The binder, an antibody Fv, covers a largely helical, acid-rich surface of UbiT, a ubiquinone biosynthesis accessory factor from Gammaproteobacteria. Two separate stretches of sequence form this surface, with aromatic and aliphatic side chains lying among the carboxylates. None of these binders has been made or assayed; all structures and binding effects are computed.

Target sequence: MQSPFRLRHRAIESLPNLMKLNLKMMPFFMQKAVGERLLNQFFSDAIQDDELYFLEDKVMAILVKDLDYLLNITVQNGRISLLPLTAKADVTLSANHDDLVYMMTRFEDPDTLFFKRKLKIEGETALGLEAKNWLDSMELDILPNWCKTPLMQYAHELKRIEASLPESTAVLTP

Starting Fv: VH: EVQLQQSGAELVKPGASVKLSCTASGFSLKVVSLHWVKQRPEKGLEWIGRIYVLKNDTKYDPKFQDKATITADTSSNTAYLQLSSLTSEDTAVYYCAGLNSGRRIYWGQGTTLTVSS VL: DIQMTQSPASLSASVGETVTITCRASGNRIKKLAWYQQKQGKSPQLLVYNVKKLKDGVPSRFSGSGSGTQYSLKINSLQPEDFGSYYCQHYSGRRWTFGGGTKLEIK

In silico complex, binder last:
């Protein structure tokens, strides 16, 4: 017999695998078309103000480790472009999807995630510092409510599941 | 530590040209926009223009379009402001300033330019 | 292009008073707005960026606020070192626009 709480936990825990499968099945040209439209819409003010100039002719890879998903981002002619997996990254940002959700919803700040090594930047040092600066300046208000509300709900559910898991007692020293 | 270090004071004659410099330490000019600002005591702060070094992309306020030329040298991490056909109205303090992707602004100490016969 | 109209042009106040300097922007919902203090013979010193974020090391008696087209710098309990010139600025990677300045004087 499974309680509603256990069924909900299993559904949430299965969601990353479902996301991974769906991302693998979507062709790149569709990911590019949808992703570029959304990113350029969400960051339209930043684009108008040239806040993303550090990415002009540079490639930032975002690696979502637990989803096995790599997103190559650049700025070309003042717009965000997504590049295929064959592109060479100048800087790579890597994290698990739940930590990215926590960062985007401000449940965790980027500095804390970097300190805990849950968010990692590798590659050209100058680009890495500017990418970190940009992440620190980002505000949740760039998202429309139809994105913001589900994302906040998902973050809350991830935190509930995280709090209900037994922590390893192996970390007993300060 | 992030610093913008500007060249020393200049005394030049009318009609001449001058090239002011601004050297960055603690960060790369490649990843910021580098701006130049003019200040005369009675006029406050006037934006001259800026450069994005990677693409050599410059933009100027129309008042300075024919007066100022902004360049940079990535190997020395230095930006330059060249002012041509100097007149007494060009006598001012000139500042360089950098704007990073975190919306932080860093100012140089300023360079005093005096245009006098 | 965003125009910045700063007022007052000059302001006299005593130590211990609270003063407010205002900038009106020609655009709406400005987020990239900074306030500077400039003492005679010195470069501008950043006080506030992103409308209300205080730069590290700036005393808490300084505060920025605003929304829409109206933005303010408030200085509580003026100290002798606070007298000087103040400027507002709209900034971006494309263009900067400064207010006309406010000279804050003793008495």

Numbering runs sequentially along each chain. Binder residues are marked heavy or light, and unmarked residues are the target's. Each variant is built on and compared with the incumbent, the best design so far, and its mutations are kept only if it does better.

Initially, the heavy CDR-H1 backbone hydrogen-bonds to Y53, and heavy S101 in CDR-H3 sits against F54, E130 and W134. Basic residues from both chains pair with D49, D50, E51, E56 and D57.

The heavy L54K + heavy R103F variant has a lower predicted affinity than the incumbent. Heavy position 54, in CDR-H2, only grazes E56 with either side chain. The phenylalanine cannot keep the arginine's salt bridge to E51, and the pose shifts, taking heavy V31 off A126 and E130.

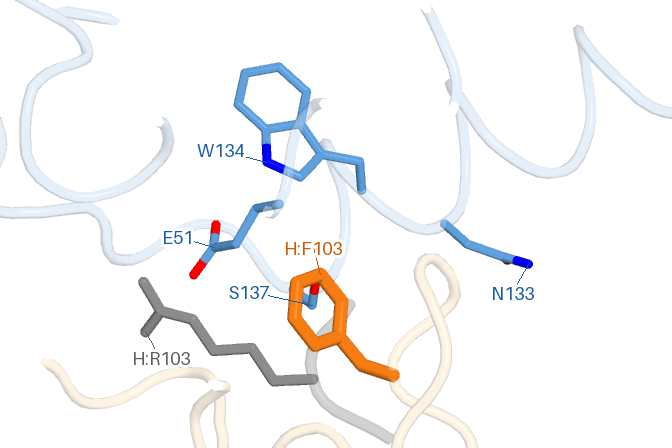
Heavy R103F near E51, N133, W134 and S137, with the old side chain gray, the new one orange and target residues blue. Throughout, dashed lines are the polar contacts of just the one model drawn; the discussion ignores those that don't recur across predictions.

With heavy V32L + heavy S101F + light S92Y in place, modeled binding is weaker. The serine's hydrogen bonds to E130 give way to packing alone, and heavy L32 loses the backbone bond to Y53. Light Y92 in CDR-L3 gains contact with Q48 and D49, apparently too little to compensate in the shifted pose.

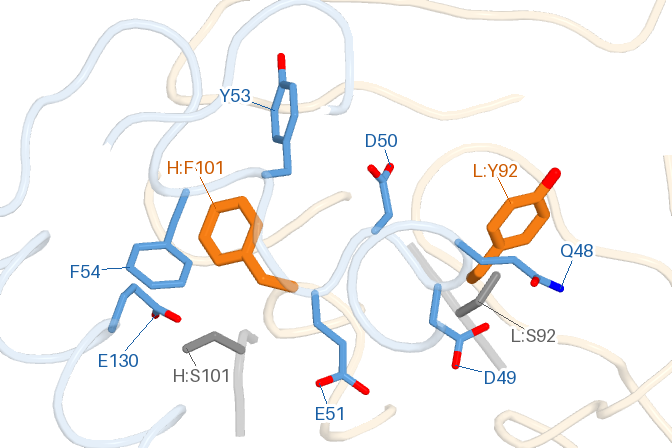
Heavy S101F and light S92Y with Q48, D49, Y53, F54 and E130.

Heavy G102Q + light G93Y + light R94S appears in the model to impair binding. Light position 93 loses its backbone hydrogen bond to D49, and light S94 offers D50 a hydrogen bond in place of a salt bridge, plausibly a poor trade on an acidic surface. Heavy Q102 merely brushes N133.

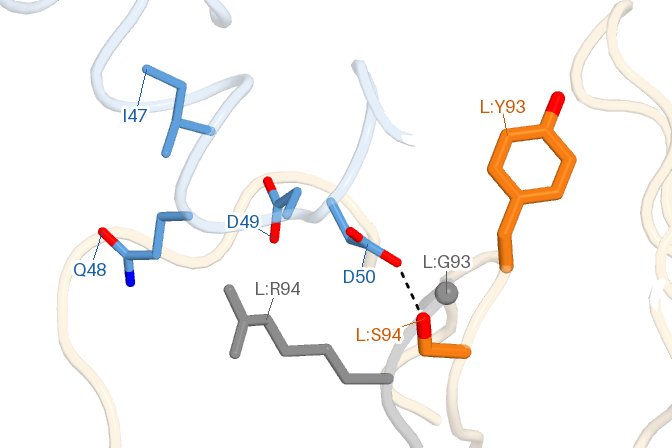
Light R94S and light G93Y beside Q48, D49 and D50.

If heavy S101N + heavy R103K is introduced, the prediction is impaired binding. The asparagine still rests on F54 but forms no hydrogen bond to E130. The lysine conserves the charge, yet leaves E51 as the pose shifts.

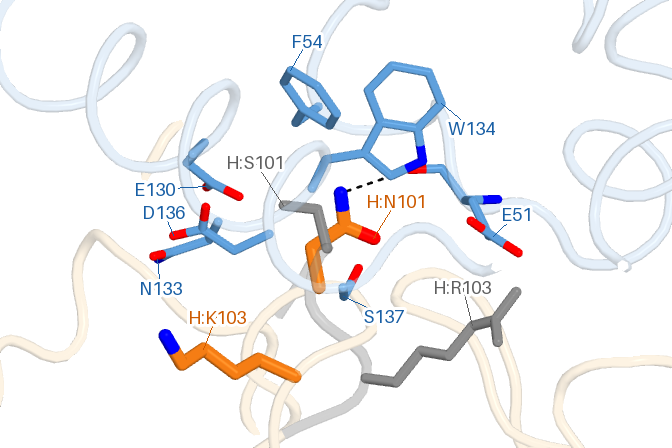
Heavy S101N and heavy R103K with E51, F54, E130 and N133.

Judged against the incumbent, heavy L54I + heavy L99D confers essentially no change in predicted binding. The isoleucine reaches A126, while heavy position 99 gives up its backbone bond to Y53. The Fv adopts a different pose, so neither effect can be read separately, and the incumbent stays.

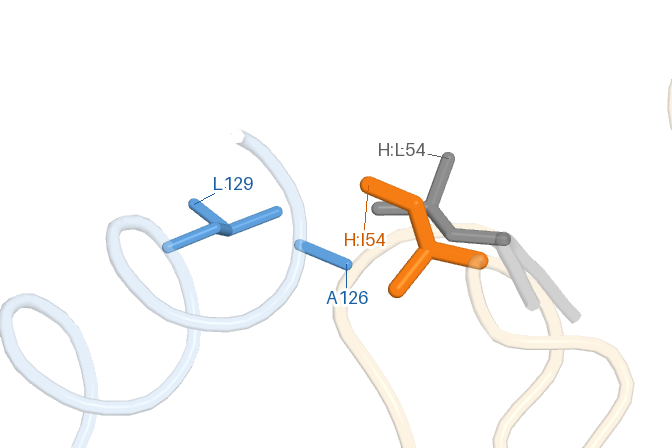
Heavy L54I near A126 and L129, with the old binder laid onto the new pose.

With heavy S101D + light G93D, the Fv is expected to bind less avidly. No reliable pose emerges, so the new contacts are unknown. Repulsion is a plausible cause, since these positions previously bonded to E130 and the D49 backbone.

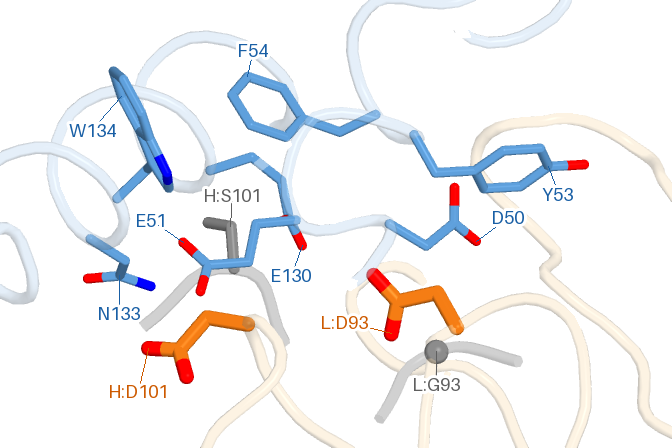
Heavy S101D and light G93D with D50, E51, F54 and E130.

The computed affinity of heavy V31L + heavy V32I + light G93K is higher. Heavy L31 extends the valine's packing on A126 and E130 to F54 and L127, although both CDR-H1 positions lose their backbone bonds to Y53. Light K93 trades the D49 backbone bond for packing on D50. Broader hydrophobic contact and added positive charge may both help, and all three mutations pass into the new incumbent.

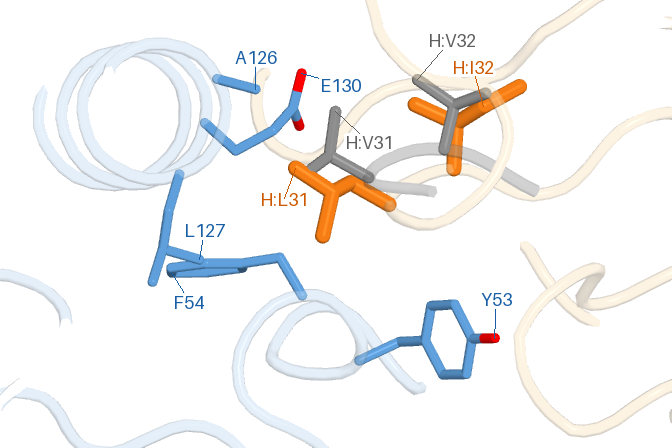
Heavy V31L and heavy V32I against Y53, F54, A126, L127 and E130.

With heavy L31V + light K31R in place, predicted binding is stronger. In CDR-L1, a lysine that scarcely reached D141 becomes an arginine forming salt bridges to D45 and D49. The pose shifts, seating the restored heavy V31 on A126, L129 and E130 and bringing heavy L54 onto A126 and L127. Charge pairing and repacking could each contribute, and this variant becomes the incumbent.

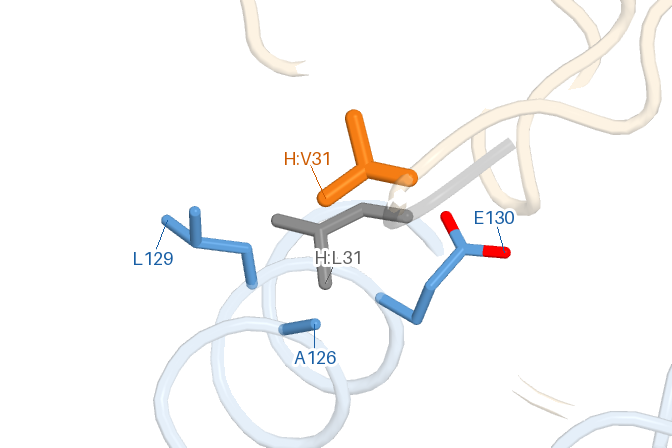
Heavy L31V near A126, L129 and E130, with the old binder laid onto the new pose.

Heavy L54K + heavy R103F, modeled on this background, appears to impair binding severely. Heavy L54 had packed on A126, L127 and E130, whereas the lysine lies by Y53 and the E56 backbone. Heavy K30 and heavy V31 also leave A126, suggesting that this hydrophobic contact unravels. Heavy F103 packs on E51 but forfeits salt bridges to E51 and E139.

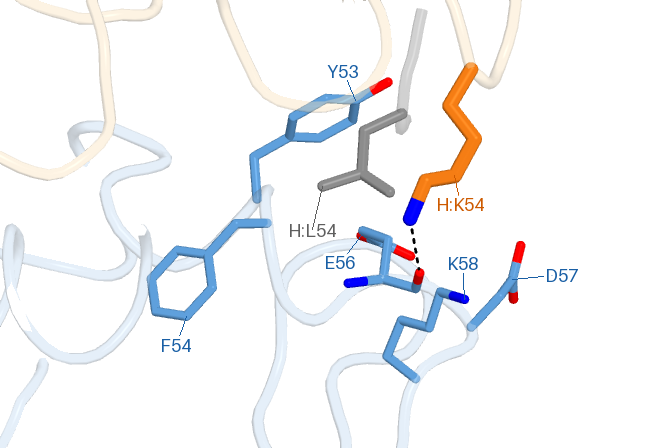
Heavy L54K near Y53, E56 and D57, with the old binder laid onto the new pose.

For heavy S101A + heavy G102S, the computed verdict is weaker binding. Alanine lacks the hydroxyl, and both the hydrogen bonding to E130 and the packing on F54 disappear. New bonds from its backbone to S137 and from heavy S102 to N133 seem not to replace them.

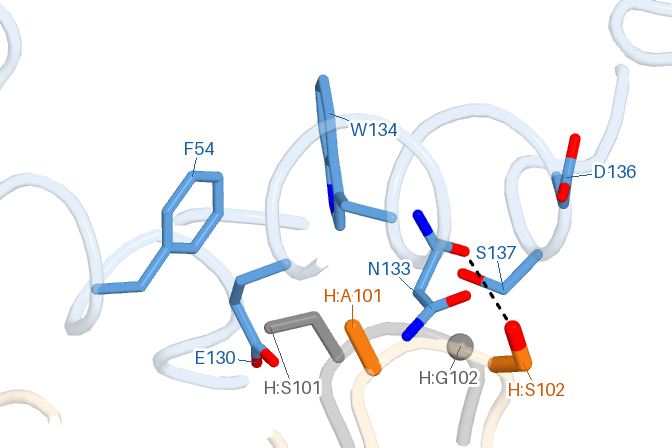
Heavy S101A and heavy G102S with F54, E130, N133 and S137.

Against the incumbent, heavy Y52R + heavy L54I confers greatly diminished predicted binding. Heavy Y52 had packed on Y53 and hydrogen-bonded to E130, with heavy L54 on the adjacent helix surface. The variant has no dependable pose to explain the drop. Losing the tyrosine is a reasonable suspect, though the earlier tolerance of heavy I54 came in another pose.

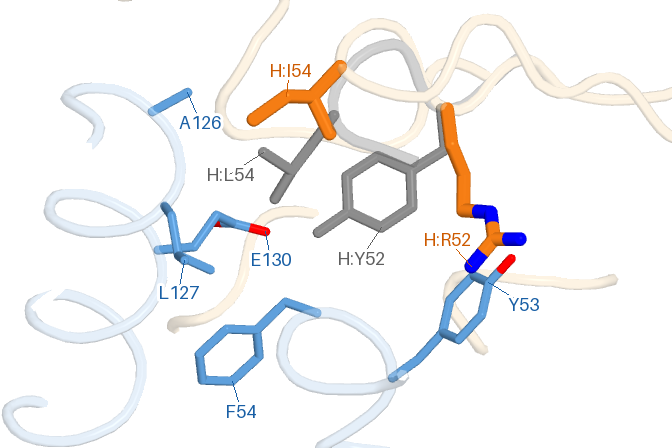
Heavy Y52R and heavy L54I near Y53, A126, L127 and E130, with the variant laid onto the earlier design's pose.

With heavy S101D + light R31N, the modeled Fv may well bind less avidly. The aspartate abandons F54, E130 and W134 for S137, consistent with repulsion from E130. The neutral asparagine hydrogen-bonds to D49 but cannot retain the salt bridges to D45 and D49.

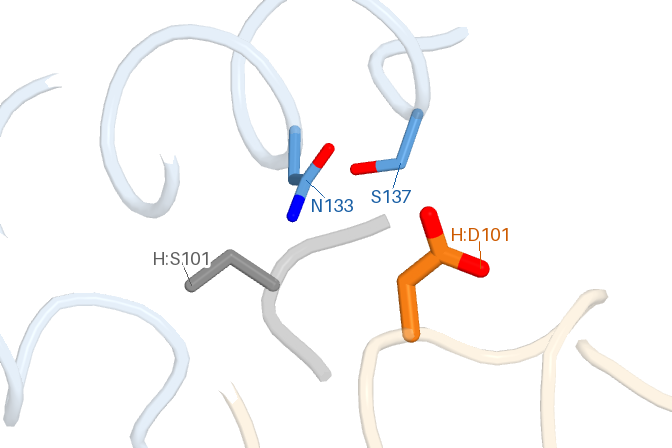
Heavy S101D near N133 and S137, with the old binder laid onto the new pose.

The heavy V31E + heavy S101T variant shows lower predicted affinity. The glutamate keeps only L129, losing A126 and the like-charged E130. Threonine preserves a hydroxyl bond to E130 but loses the backbone bond and the F54 contact, perhaps because of its extra methyl group.

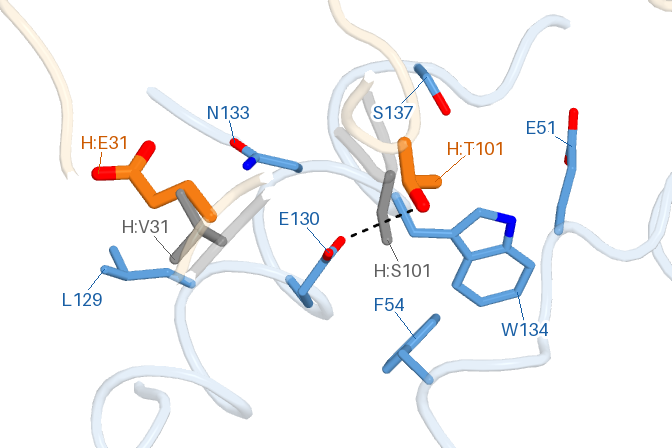
Heavy S101T and heavy V31E with F54, L129, E130 and W134.

With heavy R50Y + heavy R103F in place, computed binding is stronger, and both mutations are kept. Heavy position 50 in CDR-H2 makes no persistent target contact before or after. Heavy F103 packs on E51 in place of the salt bridges to E51 and E139, while light R31 exchanges its D45 salt bridge for one to E51. These contacts do not clearly explain the gain. They come without heavy L54K, however, which points to that lysine as a likely cause of the earlier severe loss.

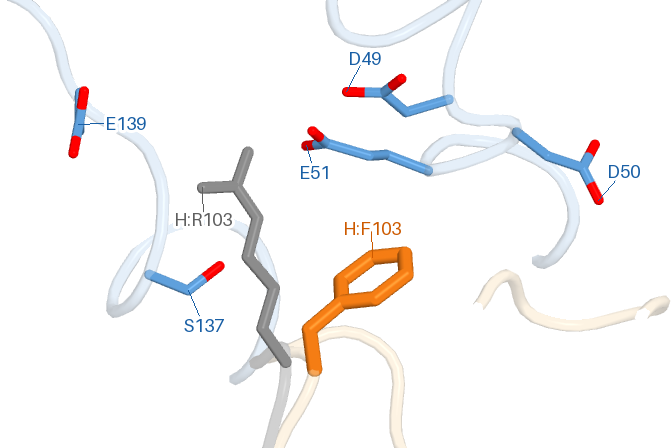
Heavy R103F near D49, E51, S137 and E139.

This variant is the best overall, with a confidently modeled interface and predicted binding far better than at the start. It carries heavy V32I + heavy R50Y + heavy R103F + light K31R + light G93K.

Final Fv: VH: EVQLQQSGAELVKPGASVKLSCTASGFSLKVISLHWVKQRPEKGLEWIGYIYVLKNDTKYDPKFQDKATITADTSSNTAYLQLSSLTSEDTAVYYCAGLNSGFRIYWGQGTTLTVSS VL: DIQMTQSPASLSASVGETVTITCRASGNRIRKLAWYQQKQGKSPQLLVYNVKKLKDGVPSRFSGSGSGTQYSLKINSLQPEDFGSYYCQHYSKRRWTFGGGTKLEIK

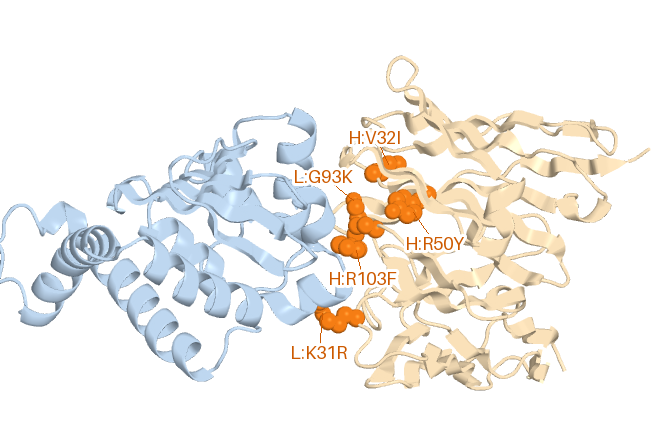
The final complex, with the target pale blue, the binder pale orange and side chains that differ from the start as orange spheres.

Because mutations always come in groups, preferences at single positions remain inferences. The predictions favor aliphatic side chains at heavy 31 and heavy 54 against A126, L127 and L129, and tyrosine at heavy 52 to pack on Y53 and F54 and bond to E130. They also favor serine at heavy 101, small enough to sit on F54 while hydrogen-bonding to E130; every variant replacing it fares worse. Phenylalanine is accommodated at heavy 103, with E51 paired by the light chain.

The acidic residues are best met by basic light-chain side chains: light R29 at D45, light R31 and light K32 at D49 and E51, light R94 at D50, light K93 at E130 and light K53 at E139. The predictions disfavor carboxylates at heavy 31, heavy 101 or light 93, neutral replacements for light R31 or light R94, and positive charge at heavy 52 or heavy 54, where even this acidic target appears to want close packing.